Mutating a minibinder against bacterial uroporphyrin-III methyltransferase

The target was a bacterial protein annotated as a uroporphyrin-III methyltransferase, possibly just one domain of it. Its site combined loops bearing leucine and tryptophan side chains with helical stretches, and was rich in lysine and arginine.

Target sequence: MEILEKRIYEKAEKEDGFRILVDRLWPRGMKKEDAHIDLWAKEIAPSNELRKSYHGKEIDFEEFNAKYLKELNENPETEAFLNQIKKHKTITLMTCVKDITISEVPVLKVFLIKKLL

Starting binder, 68 residues with two helices: SEEEFLARFNALQDEADRGEDEYDYRIENARSRAQLRAIERRAYAYFDTVLDRMLELQNAYIAAGGLQ

Modelled complex:
Amino acid sequence: MEILEKRIYEKAEKEDGFRILVDRLWPRGMKKEDAHIDLWAKEIAPSNELRKSYHGKEIDFEEFNAKYLKELNENPETEAFLNQIKKHKTITLMTCVKDITISEVPVLKVFLIKKLL
Amino acid sequence: SEEEFLARFNALQDEADRGEDEYDYRIENARSRAQLRAIERRAYAYFDTVLDRMLELQNAYIAAGGLQ
Repeated sequence: MEILEKRIYEKAEKEDGFRILVDRLWPRGMKKEDAHIDLWAKEIAPSNELRKSYHGKEIDFEEFNAKYLKELNENPETEAFLNQIKKHKTITLMTCVKDITISEVPVLKVFLIKKLL
Repeated sequence: SEEEFLARFNALQDEADRGEDEYDYRIENARSRAQLRAIERRAYAYFDTVLDRMLELQNAYIAAGGLQ
């Protein structure tokens, strides 16, 4: 399985494979018909509490990473999510966050690599 | 409507962006521990409120059949 990372605002391409939006909140200004999303995994996204702490500057990225990994491991929806995606050869994790490197996407990617590869 | 949802959702996101810019400015200019703590409390409360409002709007729209 190949796991790609993309901003939702970038042009959708055939090479993206199965397109997964991993944010809890809908992308700013995005019409549903333009999003080309195969799965909106909002139940897997960081909790509102964790997002508020990180966005509100209460915790840094390292703390966010550790807490989000813990949420993923404890979330009852995680197993269903893994089952939905494991059959695809290529998936793309999409976020509306401007800088993907400080989003939940790298954390989720590492988690998926450990669980599926 | 989707157009109405997007307009209201965008306005909330703009409000959040303005709050983040204000926080960054105030942090750079803090001159005491008390000022720093006051800035952090205001930022936390502000983002807590705006993020809740965004989720409420989104959930209401989804419940009405939007983004399906």

Every structure and effect described here was computed, and none was measured. Each variant was made from the best design so far and compared with it, and a mutation was carried forward only where stated.

1. F47Q replaced a phenylalanine on the binder's second helix that lay against target H55 and G56. Relative to the starting design, predicted binding was about unchanged. The glutamine hydrogen-bonded to H55, and binder L55 picked up contacts with target R24 and N48, which may have offset the lost ring packing.

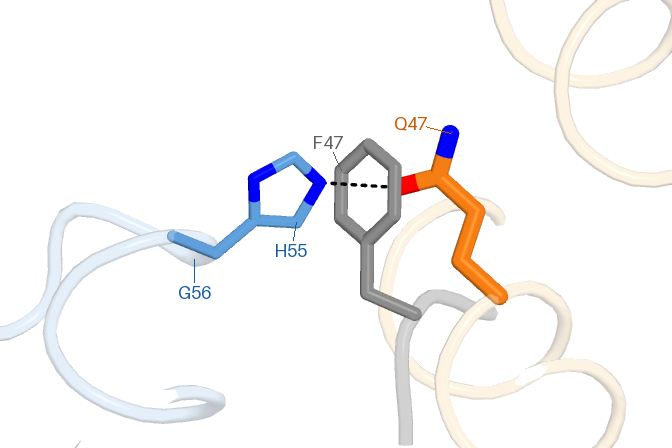
F47Q beside target H55 and G56, with the old side chain in gray, the new one in orange and target residues in blue. In every panel, a dashed line is a polar contact in that particular model; some don't hold up in repeat predictions, and the text doesn't count them.

2. Q58R changed a second-helix glutamine that hydrogen-bonded to the backbone of target R24 and W26 and rested against L25 and W40. The mutation severely impaired predicted binding, and the variant could not be placed reliably on the target. A glutamine amide can both donate and accept hydrogen bonds, whereas arginine's longer, charged side chain only donates, so it probably could not match that backbone.

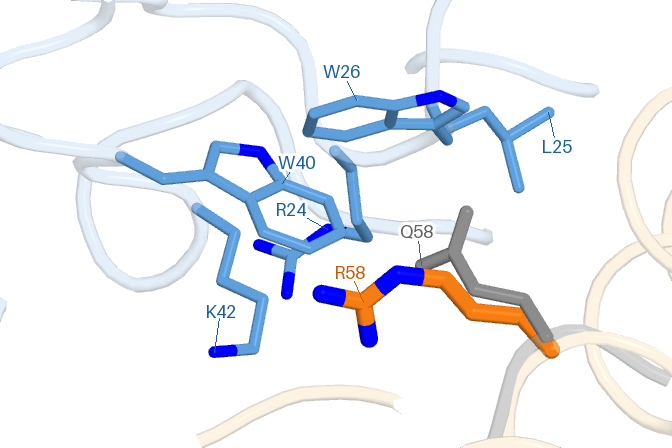
Q58R laid onto the earlier design's pose, with target R24, L25, W26 and W40.

3. E2Y altered the start of the first helix, where the glutamate touched target K31 and hydrogen-bonded to the backbone of K32. Bearing this mutation, the binder was predicted to bind less strongly. No dependable bound structure emerged, but an acid plausibly suited these lysines better than a neutral aromatic ring did.

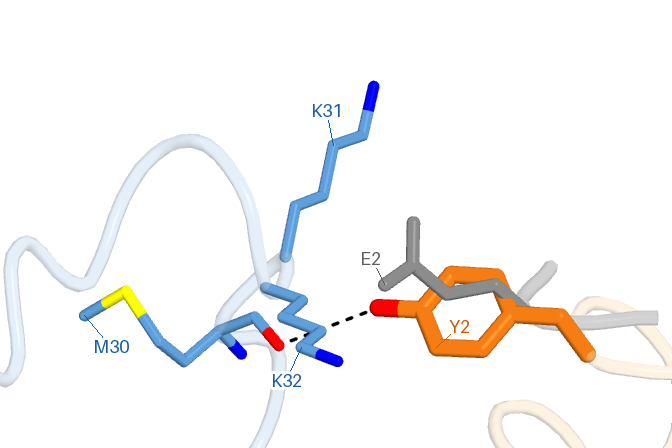
E2Y with target M30, K31 and K32.

4. F9L trimmed a first-helix side chain that contacted target L25 and W26. Taken alone, it was expected to tighten binding, and the variant became the best design so far. The leucine touched only W26, and binder N10 lost its hydrogen bond to the target's G29 backbone. However, binder I27, Y44 and L55 gained contacts with target K57, K52 and N48, respectively. The smaller side chain may have let both helices settle differently.

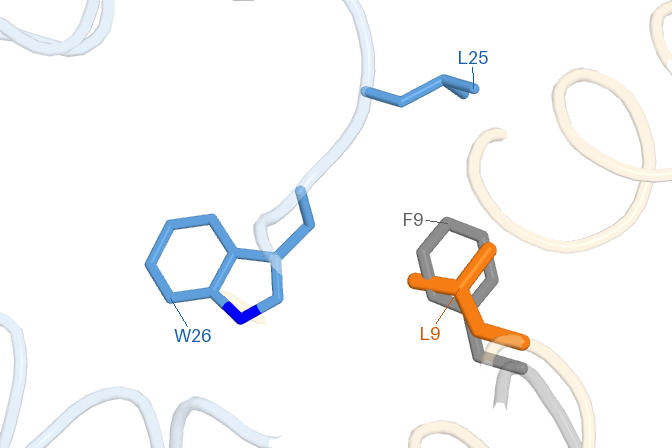
F9L next to target L25 and W26.

5. L6T exchanged a first-helix leucine that lay across target G29, M30 and K31. The predicted outcome was a loss of affinity. Threonine reached only G29, although binder N10 regained its hydrogen bond to that residue's backbone. The shorter, more polar side chain probably covered too little of this stretch.

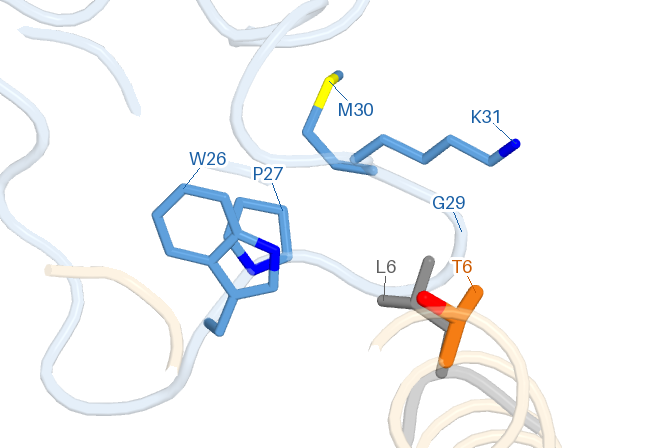
L6T with the target segment around G29, M30 and K31.

6. Q58M returned to the glutamine that bonded to the target backbone at R24 and W26. The calculation pointed to a large setback and gave no trustworthy binding arrangement. Methionine is similar in size and could in principle pack against L25 and W40, so, together with Q58R, this suggested that the amide's hydrogen bonds were what mattered.

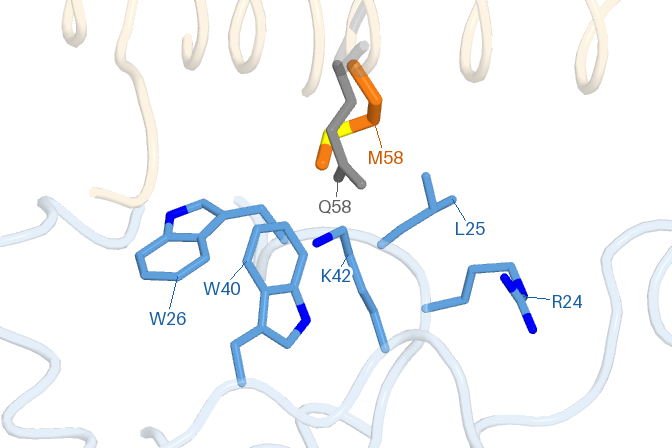
Q58M superimposed on the earlier design's pose, with target R24, L25, W26 and W40.

7. D48S removed a second-helix aspartate that lay against target K52 and formed a salt bridge with it. Predicted binding improved, and the mutation was carried forward alongside F9L. Serine still touched K52, without the salt bridge, so the contacts did not explain the gain. Binder D52 also paired with that lysine, and perhaps a neighboring acid was redundant and costly to desolvate.

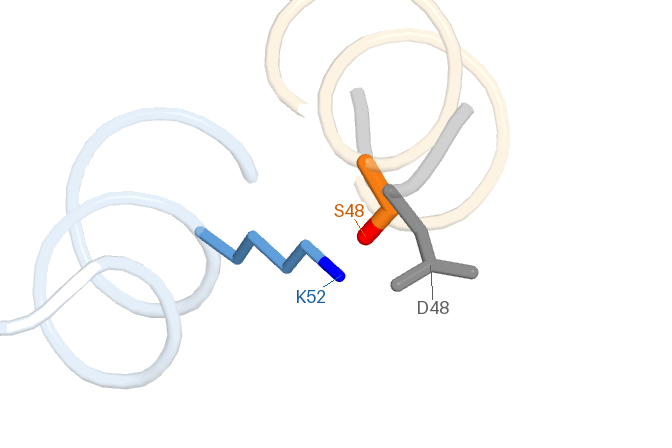
D48S beside target K52.

8. Y44F took the hydroxyl off a second-helix tyrosine that contacted target K52, S53, G56 and E58. It hardly moved predicted binding. Phenylalanine kept all of these contacts except S53, which suggested that the hydroxyl contributed little.

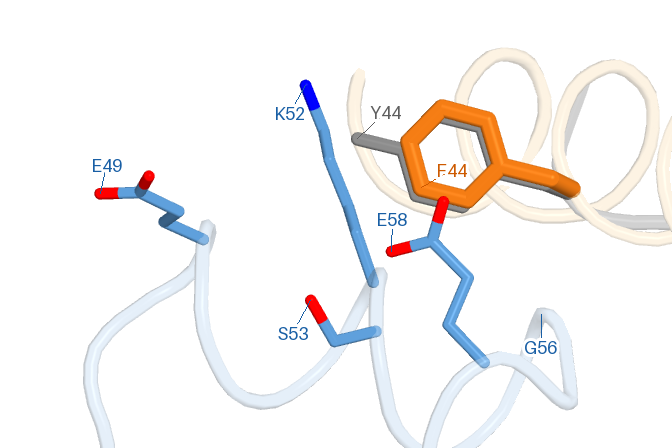
Y44F among target K52, S53, G56 and E58.

9. Y44M swapped the same tyrosine, with its contacts from target K52 to E58, for a flexible nonpolar chain. With methionine there, the binder was modelled to bind about as strongly as before. It touched only K52 and S53, so an aromatic ring appeared to be optional.

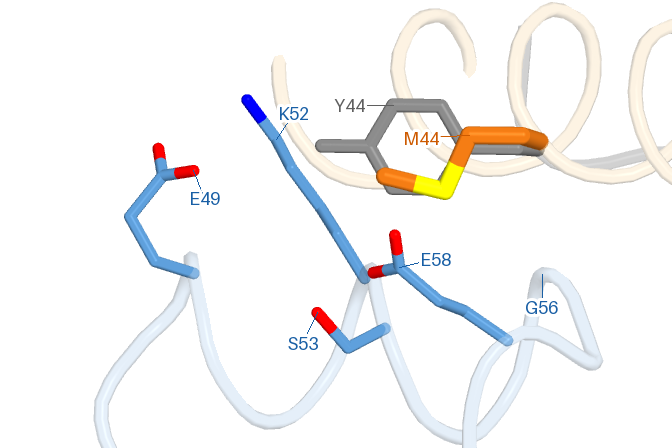
Y44M among target K52, S53, G56 and E58.

10. L9F restored the original phenylalanine, now alongside S48, in place of the leucine resting on target W26. This variant was expected to bind less tightly than the best design so far, so L9 stayed. The ring regained target L25, but binder F5 lost its contact with W26, and binder N10 traded a hydrogen bond to target R28 for one to the G29 backbone. The extra bulk seemed to disturb its neighbors' fit, consistent with F9L.

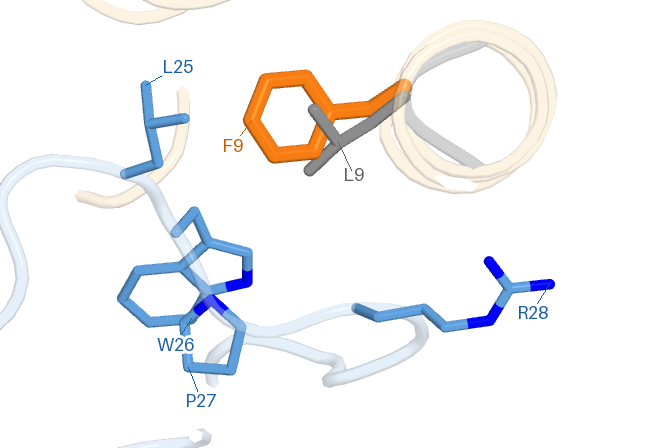
L9F with target L25, W26, P27 and R28.

11. D52Y replaced a second-helix aspartate that hydrogen-bonded to target N48 and formed a salt bridge with K52. The prediction was a large loss of affinity, with no convincing placement of the binder. With D48 already gone, the mutation removed K52's remaining acidic partner, and the bulky ring may also have fitted poorly.

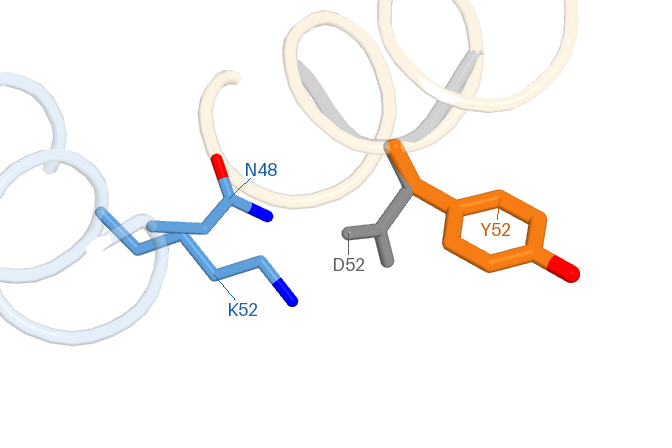
D52Y laid onto the earlier design's pose, with target N48 and K52.

12. E20H changed a first-helix glutamate that formed a salt bridge with target K57. It came out as a major setback for predicted binding. Histidine touched target H55 and hydrogen-bonded to K57, while binder N10 lost its backbone hydrogen bond to target R28 and binder Y44 lost contact with target G56. Putting a mostly neutral ring in place of a negative charge may have shifted the wider interface.

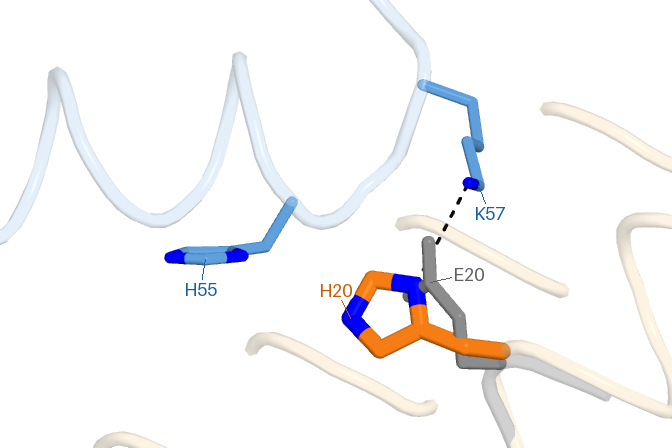
E20H near target H55 and K57.

13. N10I put a nonpolar residue in place of a first-helix asparagine that hydrogen-bonded to target R28 through both backbone and side chain. Computed binding stayed about the same. Isoleucine lay against R28 instead, and binder D17 lost its salt bridge to that arginine. Packing along the arginine may have compensated for the polar losses.

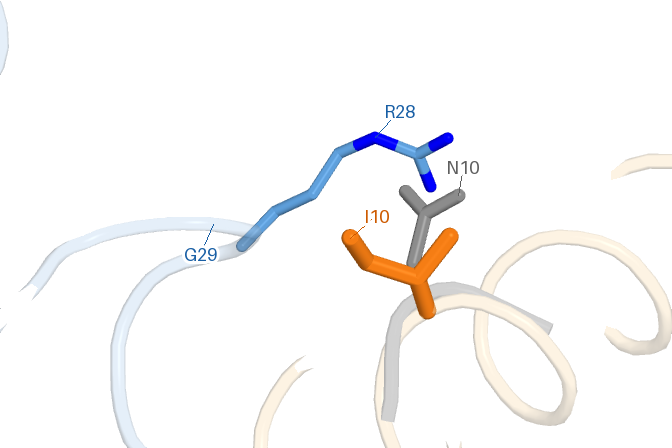
N10I beside target R28 and G29.

14. E22Y altered a first-helix glutamate that had no consistent contact with the target. The mutation left predicted binding essentially where it was. Tyrosine found no lasting partner either, presumably because the position lay outside the interface.

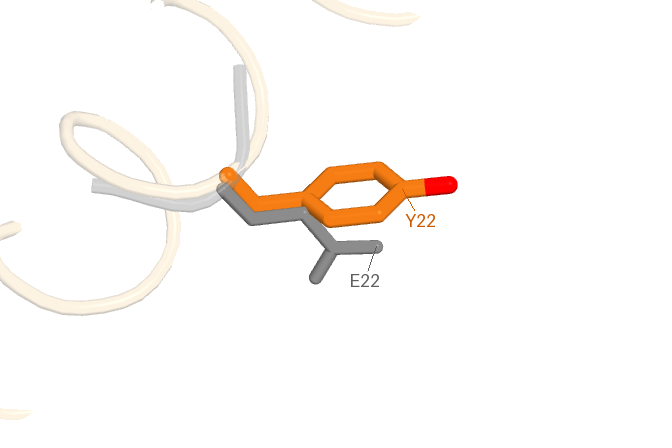
E22Y, with no target residue close enough to be drawn.

15. I27Q replaced a first-helix isoleucine that leaned on target K57. Bearing the glutamine, the binder had roughly unchanged predicted affinity. The new side chain still touched K57, and binder A43 now did too, so this contact apparently did not require a hydrophobic residue at position 27.

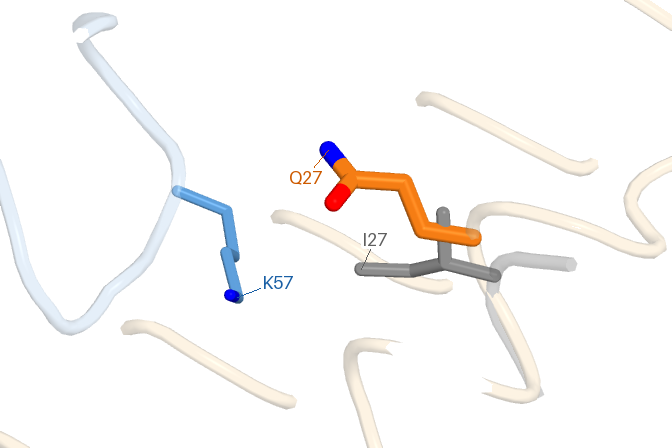
I27Q next to target K57.

16. E20D shortened the acid that paired with target K57. The variant was expected to bind about as tightly as the best design so far. Aspartate gave up the salt bridge and hydrogen-bonded to target H55, and binder Y44 lost contact with target G56. Set beside E20H, this suggested that a negative charge in this basic area, or the absence of a ring, mattered more than that particular salt bridge.

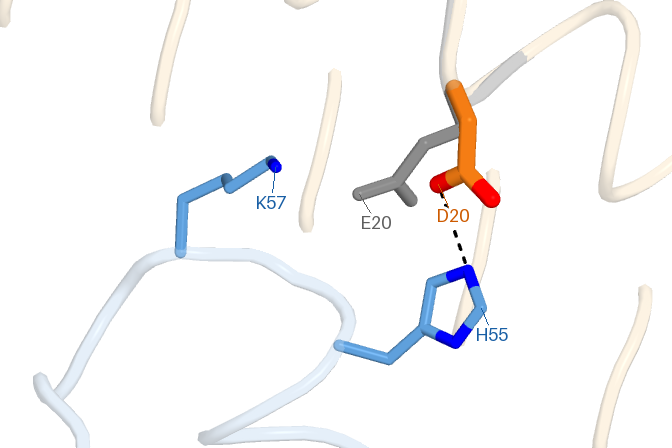
E20D near target H55 and K57.

17. Y44N put a short amide where tyrosine had covered target K52, S53, G56 and E58. The predicted outcome was lower affinity. Asparagine hydrogen-bonded to E58 but kept none of the packing. Since phenylalanine and methionine were tolerated, the position probably needed nonpolar bulk against K52.

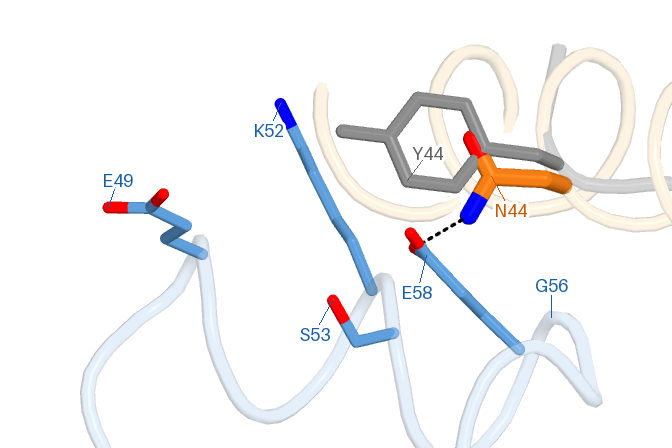
Y44N among target K52, S53, G56 and E58.

The best design overall carried F9L and D48S. It ranked far above the start in predicted binding, and its interface was modelled with confidence.

Final sequence: SEEEFLARLNALQDEADRGEDEYDYRIENARSRAQLRAIERRAYAYFSTVLDRMLELQNAYIAAGGLQ

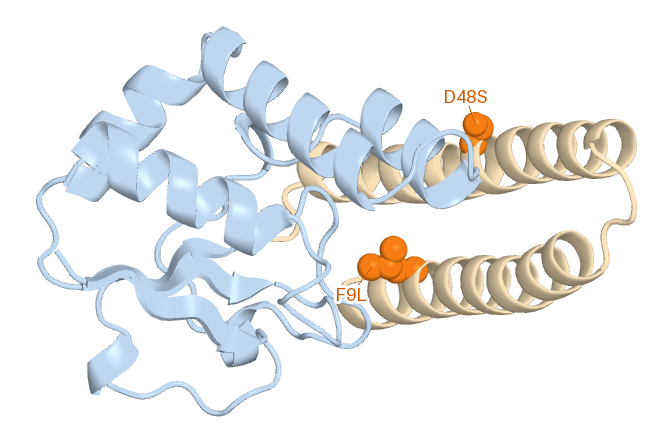
The final complex, with the target in pale blue, the binder in pale orange and the side chains changed by F9L and D48S as orange spheres.

At the target's hydrophobic patch of L25, W26 and W40, the predictions favored a binder glutamine at position 58 to bond with the loop backbone, and leucine over phenylalanine at position 9. Binder F5, M54, L55, I62 and L67 also covered this patch but were never varied. Along target G29 to K32, the preferred binder residues were leucine at position 6 and glutamate at position 2.

Around target K52 and K57, the predictions favored aspartate at binder position 52, either acid at 20, serine over aspartate at 48, and a large, mostly nonpolar side chain at 44. Binder positions 10, 22, 27 and 47 each tolerated the one mutation tried. The changes to avoid were replacing the amide at 58, putting rings in place of the acids at 2, 20 or 52, and shrinking 6 or 44 to short polar residues.